Designing a minibinder for YhcF

An arginine sits on a loop of the target, between a lysine and a glycine, offering both a positive charge and a long stem to pack against. The target is YhcF, a bacterial DNA-binding transcriptional regulator of the GntR family, and the sequence shown may be just one domain of it.

Target sequence: MNFDSNKPIYLQIADVICEKILSGEYLPDSRIPSVREYGADIGVNPNTVMRTYEKLTTDGVIYNKRGIGYFISPEAKKLVLENERKEFLENEWPAIARRIALLDIDKSMLKI

The starting binder, 93 residues long: SEAELEAKYGPGGYRYTPDDYVVDTLGDLFIKLLDEYKAQLTPAKIAEVTARYKVLFAAFDAKHRPYEEADLEALEAELKPLIKKLIKAVIAQ

Folding the sequences together gives this model.
Amino acid sequence: MNFDSNKPIYLQIADVICEKILSGEYLPDSRIPSVREYGADIGVNPNTVMRTYEKLTTDGVIYNKRGIGYFISPEAKKLVLENERKEFLENEWPAIARRIALLDIDKSMLKI
Amino acid sequence: SEAELEAKYGPGGYRYTPDDYVVDTLGDLFIKLLDEYKAQLTPAKIAEVTARYKVLFAAFDAKHRPYEEADLEALEAELKPLIKKLIKAVIAQ
């Protein structure tokens, strides 16, 4: 797994997990790999994976059952989708819209 | 660094400890054993095994904490037959 040097590794891992939730690869109440397993699978220090899992737990995206593992919250997809829509519309779309206007791109060229 | 992590997240916040390692390994054992019996378990029976295992593990955890990595082999040897007995009991219902 390759990481972007411009973003903390633990947040990039969180992004990957959230993408799997949105795509349906990770389903509500399903178990995700242990911190140890995930770190081994992607070649990352368990401390970094633990930081990701603590963030996702605090955000309500995953939950822990001690001695069993970490699980996708029933609310995970809704929470992730709401947050990522907000992030896109507030922090990404304005710059894209400005470039569309500057490049004289009309709606028919966008293929959406 | 450790100092930066502790300042941001509190003492021991995001450290992966020997306790975490042992607990992860015991959890992986449970999942492995559950998977070995999956052909004999409905989703409802898997949920029942998991719920009963939560109670079993809480008692095991209280008996054996604090964990050390050196104890892992003995912990697995004690826990494994308890898990198998639990799964078989639910299958037989």

All structures and binding effects here come from computation, with no measurement behind them. Each trial makes one mutation in the reference, the best design so far, and is judged against it.

Trial 1. Q: Binder I31, on helix 2, rests against target R31. What does I31E do? A: It is predicted to be harmless, with no real gain, and the starting design remains the reference. E31 still touches R31 but forms no salt bridge, so the opposite charges apparently go unused. Elsewhere, binder Y14 leaves target R51 and E54, while binder R15 meets target M50 and the like-charged R51.

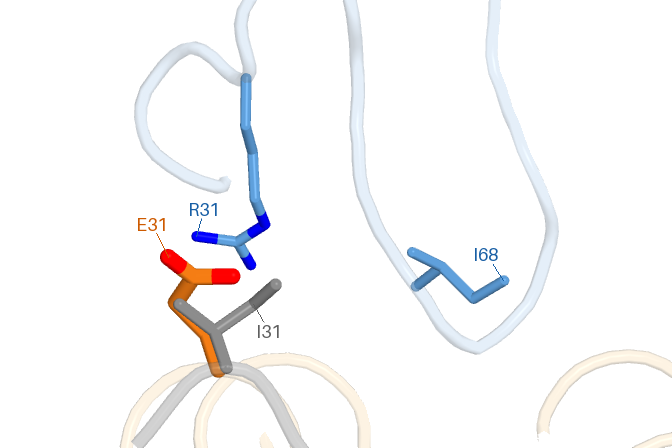
I31E beside target R31 and I68, with the old side chain gray, the new one orange and target residues blue. These views use one predicted model apiece and draw its polar contacts as dashes; the text goes by what most predictions agree on, which may be fewer bonds.

Trial 2. Q: Binder V23, on helix 2, lies against the target's loop arginine, R66. How does V23F fare? A: The mutation is predicted to be very harmful, and valine stays. The complex can no longer be modelled with confidence, so there are no new contacts to read. The ring may be too large for the space beside R66.

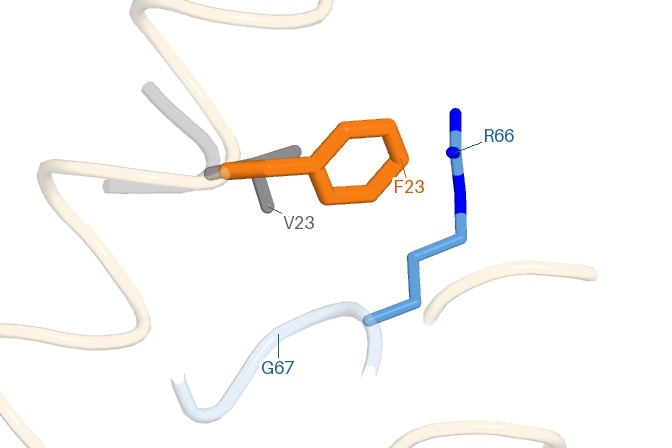
V23F with target R66 and G67.

Trial 3. Q: Binder D28, on helix 2, forms salt bridges with target R31 and R36 and touches the like-charged target E37. What follows from D28Y? A: Tyrosine is predicted to be severely harmful and is dropped. Y28 still touches E37, but the salt bridges are gone, as is the hydrogen bond from binder D24 to the backbone of R36. Lost charge and added bulk probably outweigh any relief from repulsion.

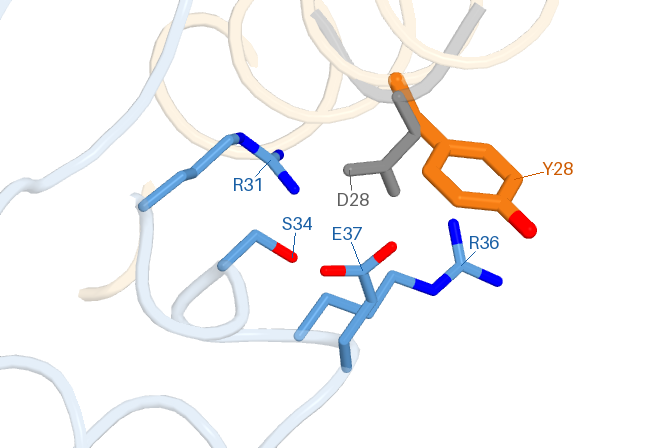
D28Y among target R31, S34, R36 and E37.

Trial 4. Q: Binder K8, on helix 1, has no lasting contact with the target. Does K8I change anything? A: The prediction is that it is harmless but no better, so the reference stands. I8 makes no consistent contact either, which is probably why trading a charge for a hydrophobic group matters little.

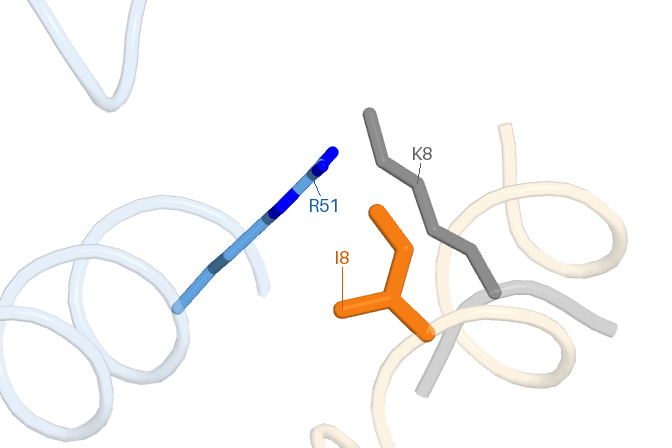
K8I with target R51.

Trial 5. Q: Binder F30, on helix 2, leans on target I68, a strand residue. What is the effect of F30Q? A: It is predicted to be harmful and is not kept. Q30 finds no stable partner on the target, and binder D28 slips off target E37. Binder K54 now touches I68 and binder D61 presses against target R66, but these seem a poor substitute for an aromatic ring on a hydrophobic side chain.

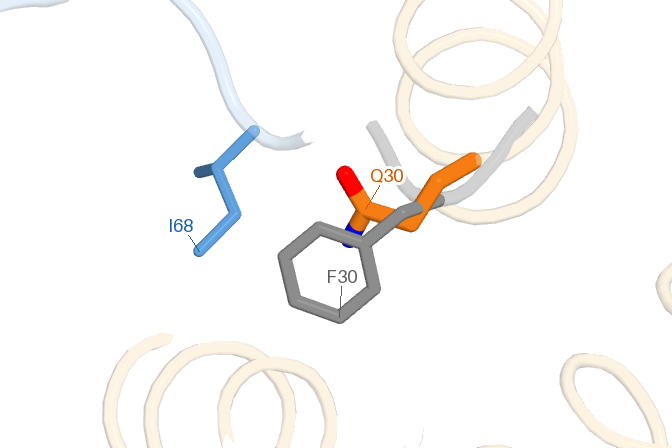
F30Q beside target I68.

Trial 6. Q: The reference still has D28, paired with target R31 and R36 and next to target E37. What about D28F? A: Phenylalanine is predicted to be very harmful, so aspartate remains. No reliable bound arrangement emerges. Both aromatic replacements suggest that this polar patch suits a small acid, though they cannot separate size from charge.

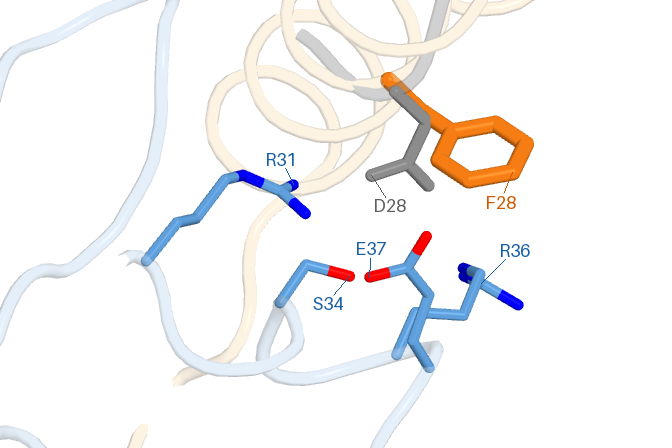
D28F among target R31, S34, R36 and E37.

Trial 7. Q: Binder D19, on helix 2, makes a salt bridge with target R66. How does D19E compare? A: The longer acid is predicted to be harmless, about level with the reference, and is not adopted. E19 makes the same salt bridge, so the flexible side chains can presumably accommodate an extra methylene group.

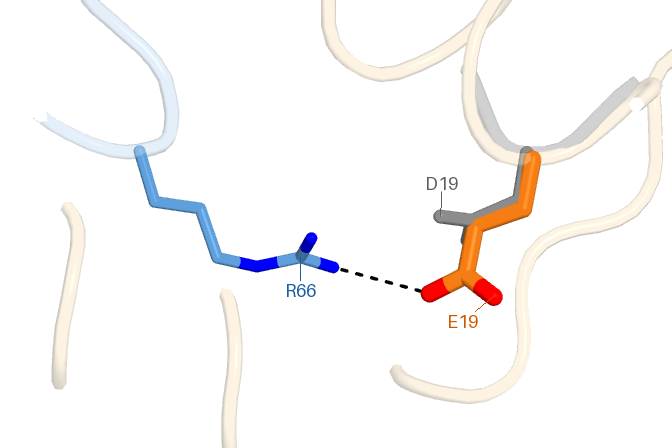
D19E beside target R66.

Trial 8. Q: Binder D61 also forms a salt bridge with target R66, from helix 3. What happens with D61Q? A: This mutation is predicted to be harmful and is set aside. Q61 only grazes R66, and binder D19, V23 and F57 all lose their hold on that arginine. New packing of binder D24 on target R36 and binder K54 on target I68 does not make up for it. The negative charge may keep R66 where its other partners can reach it.

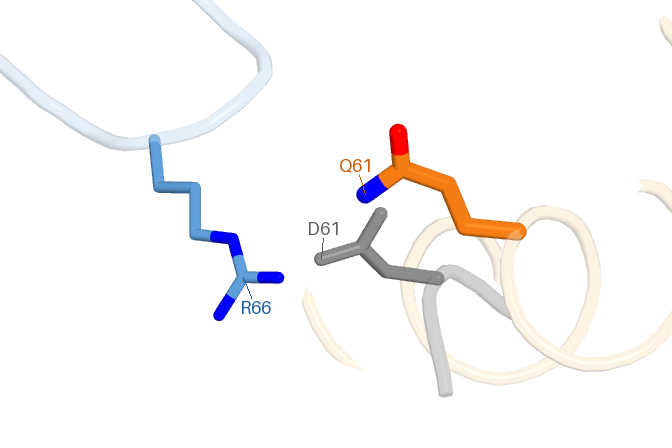
D61Q beside target R66.

Trial 9. Q: Binder K54, on helix 3, just brushes target I68. What does the charge reversal K54E do? A: It is predicted to be helpful, and this design becomes the reference. Binder E54 settles against target K65 and I68 and forms a salt bridge with K65. The likely reason is that an acid complements this lysine while its stem covers part of the isoleucine.

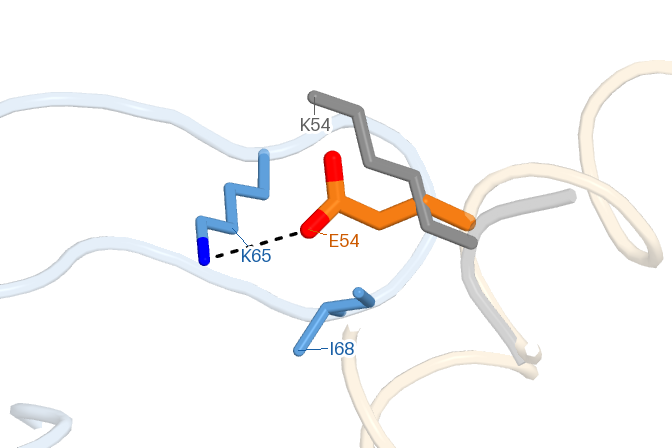
K54E with target K65 and I68.

Trial 10. Q: In the K54E reference, binder D61 both lies against target R66 and pairs with its charge. What comes of D61E? A: Glutamate is predicted to be harmless without being an advance, so D61 stays. E61 preserves the packing and the salt bridge, which suggests that either acid serves. Binder E54 loses target K65, while binder Y53 gains a hydrogen bond to the backbone of target G67, and these shifts may offset each other.

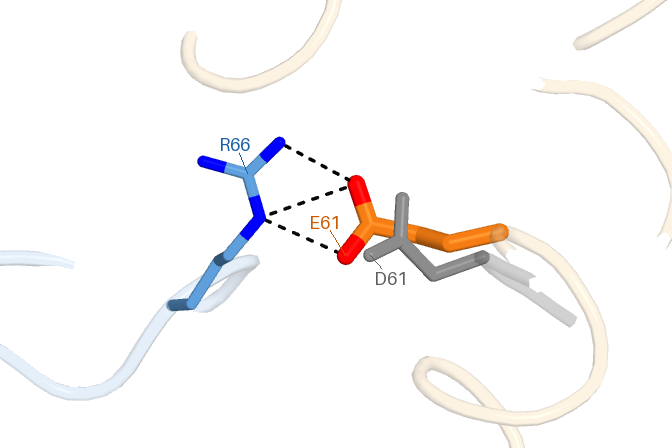
D61E beside target R66.

Trial 11. Q: Binder D24, on helix 2, sits against target S34. How does the design take D24G? A: Removing the side chain is predicted to be harmless, with no benefit, and the reference is unchanged. G24 has no consistent target contact, and binder D28 loses its salt bridge to target R36. Possible compensation comes from binder D20, which reaches target M50, and binder Y53, which hydrogen bonds to the backbone of target G67.

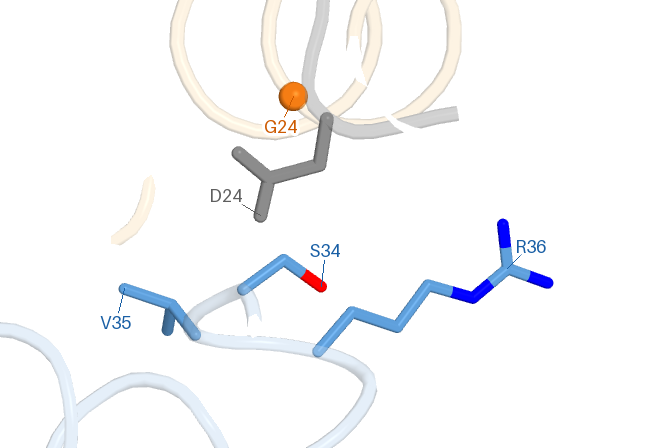
D24G with target S34, V35 and R36.

Trial 12. Q: Binder L5, on helix 1, makes no persistent contact with the target in this reference. What does L5E bring? A: It is predicted to be harmless and essentially neutral, so leucine is retained. E5 does not engage the target either, and its charge probably has little to act on.

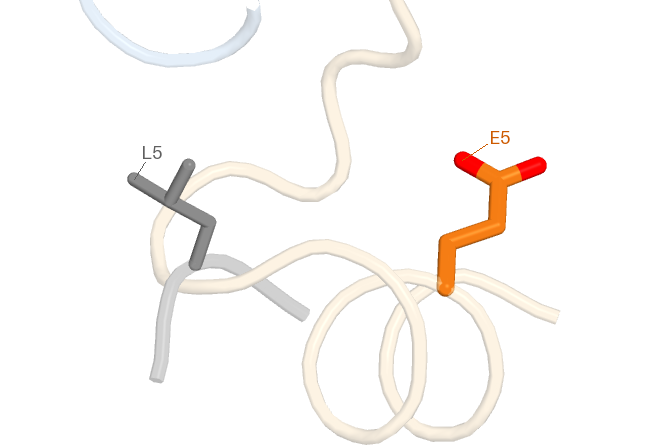
L5E, with the old binder laid onto the new pose and no target residue near enough to draw.

Trial 13. Q: Binder R15, in a loop, makes glancing contact with target N47. What is the result of R15V? A: Little changes: valine is predicted to be harmless and is not carried forward. V15 skims N47 just as lightly, suggesting that the arginine's length and charge contribute little here.

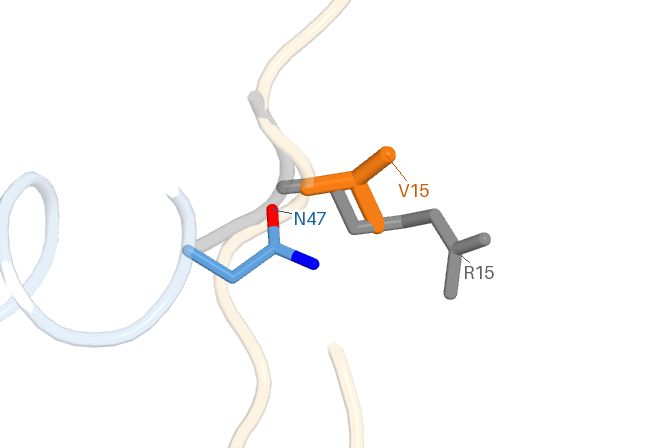
R15V beside target N47.

Trial 14. Q: Binder D61 still rests on target R66 and forms a salt bridge with it. How does D61N, a neutral amide of nearly the same shape, turn out? A: It is predicted to be strongly harmful and is discarded. N61 has no salt bridge and hardly reaches R66. With glutamate tolerated and both amides harmful, charge appears to matter more than length at this position.

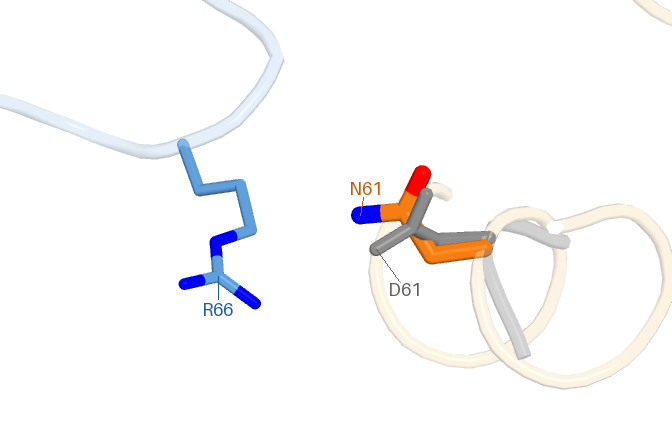
D61N beside target R66.

Trial 15. Q: Binder I31 continues to lie against target R31. What does I31W do? A: Tryptophan is predicted to be helpful, making I31W/K54E the reference. W31 keeps R31, extends to target I68 and F71, and hydrogen bonds to the backbone of I68. Binder T25 gains a hydrogen bond to target R36, while binder F30 gives up I68. The indole probably succeeds by combining a broad nonpolar face with an NH donor, which neither isoleucine nor glutamate offers.

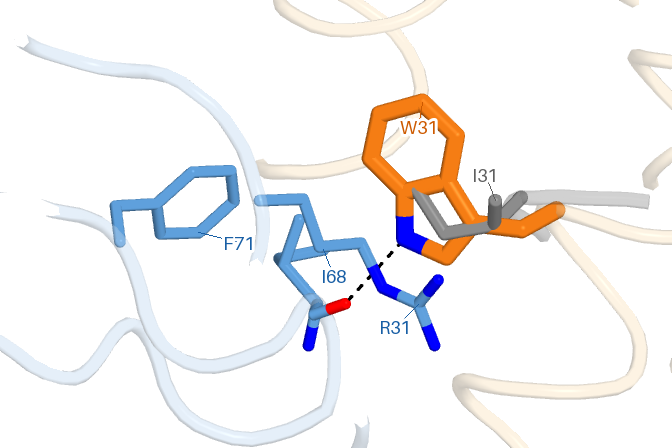
I31W with target R31, I68 and F71.

Trial 16. Q: Binder Y53, on helix 3, packs against target I68. How does Y53D fare? A: The mutation is predicted to be harmful, and tyrosine stays. D53 still touches I68, so the contacts alone do not explain the result. A small charged group may simply be a poorer neighbour for isoleucine than an aromatic ring.

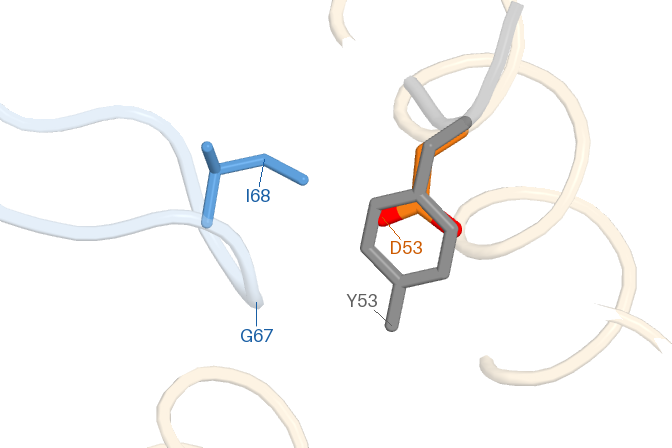
Y53D with target G67 and I68.

The best design overall is I31W/K54E. It is predicted to be far better than the start, and its interface is modelled with confidence.

Final sequence: SEAELEAKYGPGGYRYTPDDYVVDTLGDLFWKLLDEYKAQLTPAKIAEVTARYEVLFAAFDAKHRPYEEADLEALEAELKPLIKKLIKAVIAQ

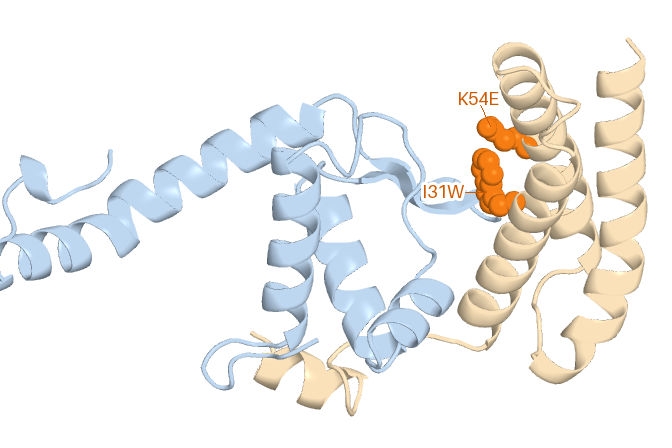
The whole final complex, with the target pale blue, the binder pale orange and the side chains changed by I31W/K54E as orange spheres.

The predictions favor a binder that surrounds target R66 with acids and closely fitting nonpolar groups. Binder position 61 needs a negative charge, aspartate or glutamate, and either acid also serves at 19. Binder V23 and F57 supply the packing.

Along the target's strands, the models prefer glutamate to lysine at binder position 54, facing target K65, and aromatic rings around target I68: tryptophan at 31, which also reaches target R31 and F71, and tyrosine at 53. At binder position 28 they favor aspartate, which in the final complex bonds to target S34 and R36. Binder loop residues Y14 and Y16 cover the target's helical surface around N47, M50 and R51, though no trial tests them.

The changes the predictions warn against are neutral amides at binder position 61, phenylalanine at 23, aromatic rings at 28, aspartate at 53 and, at least while 31 is isoleucine, glutamine at 30. Binder positions 5, 8, 15 and 24 each tolerate the one replacement tried, with no predicted gain.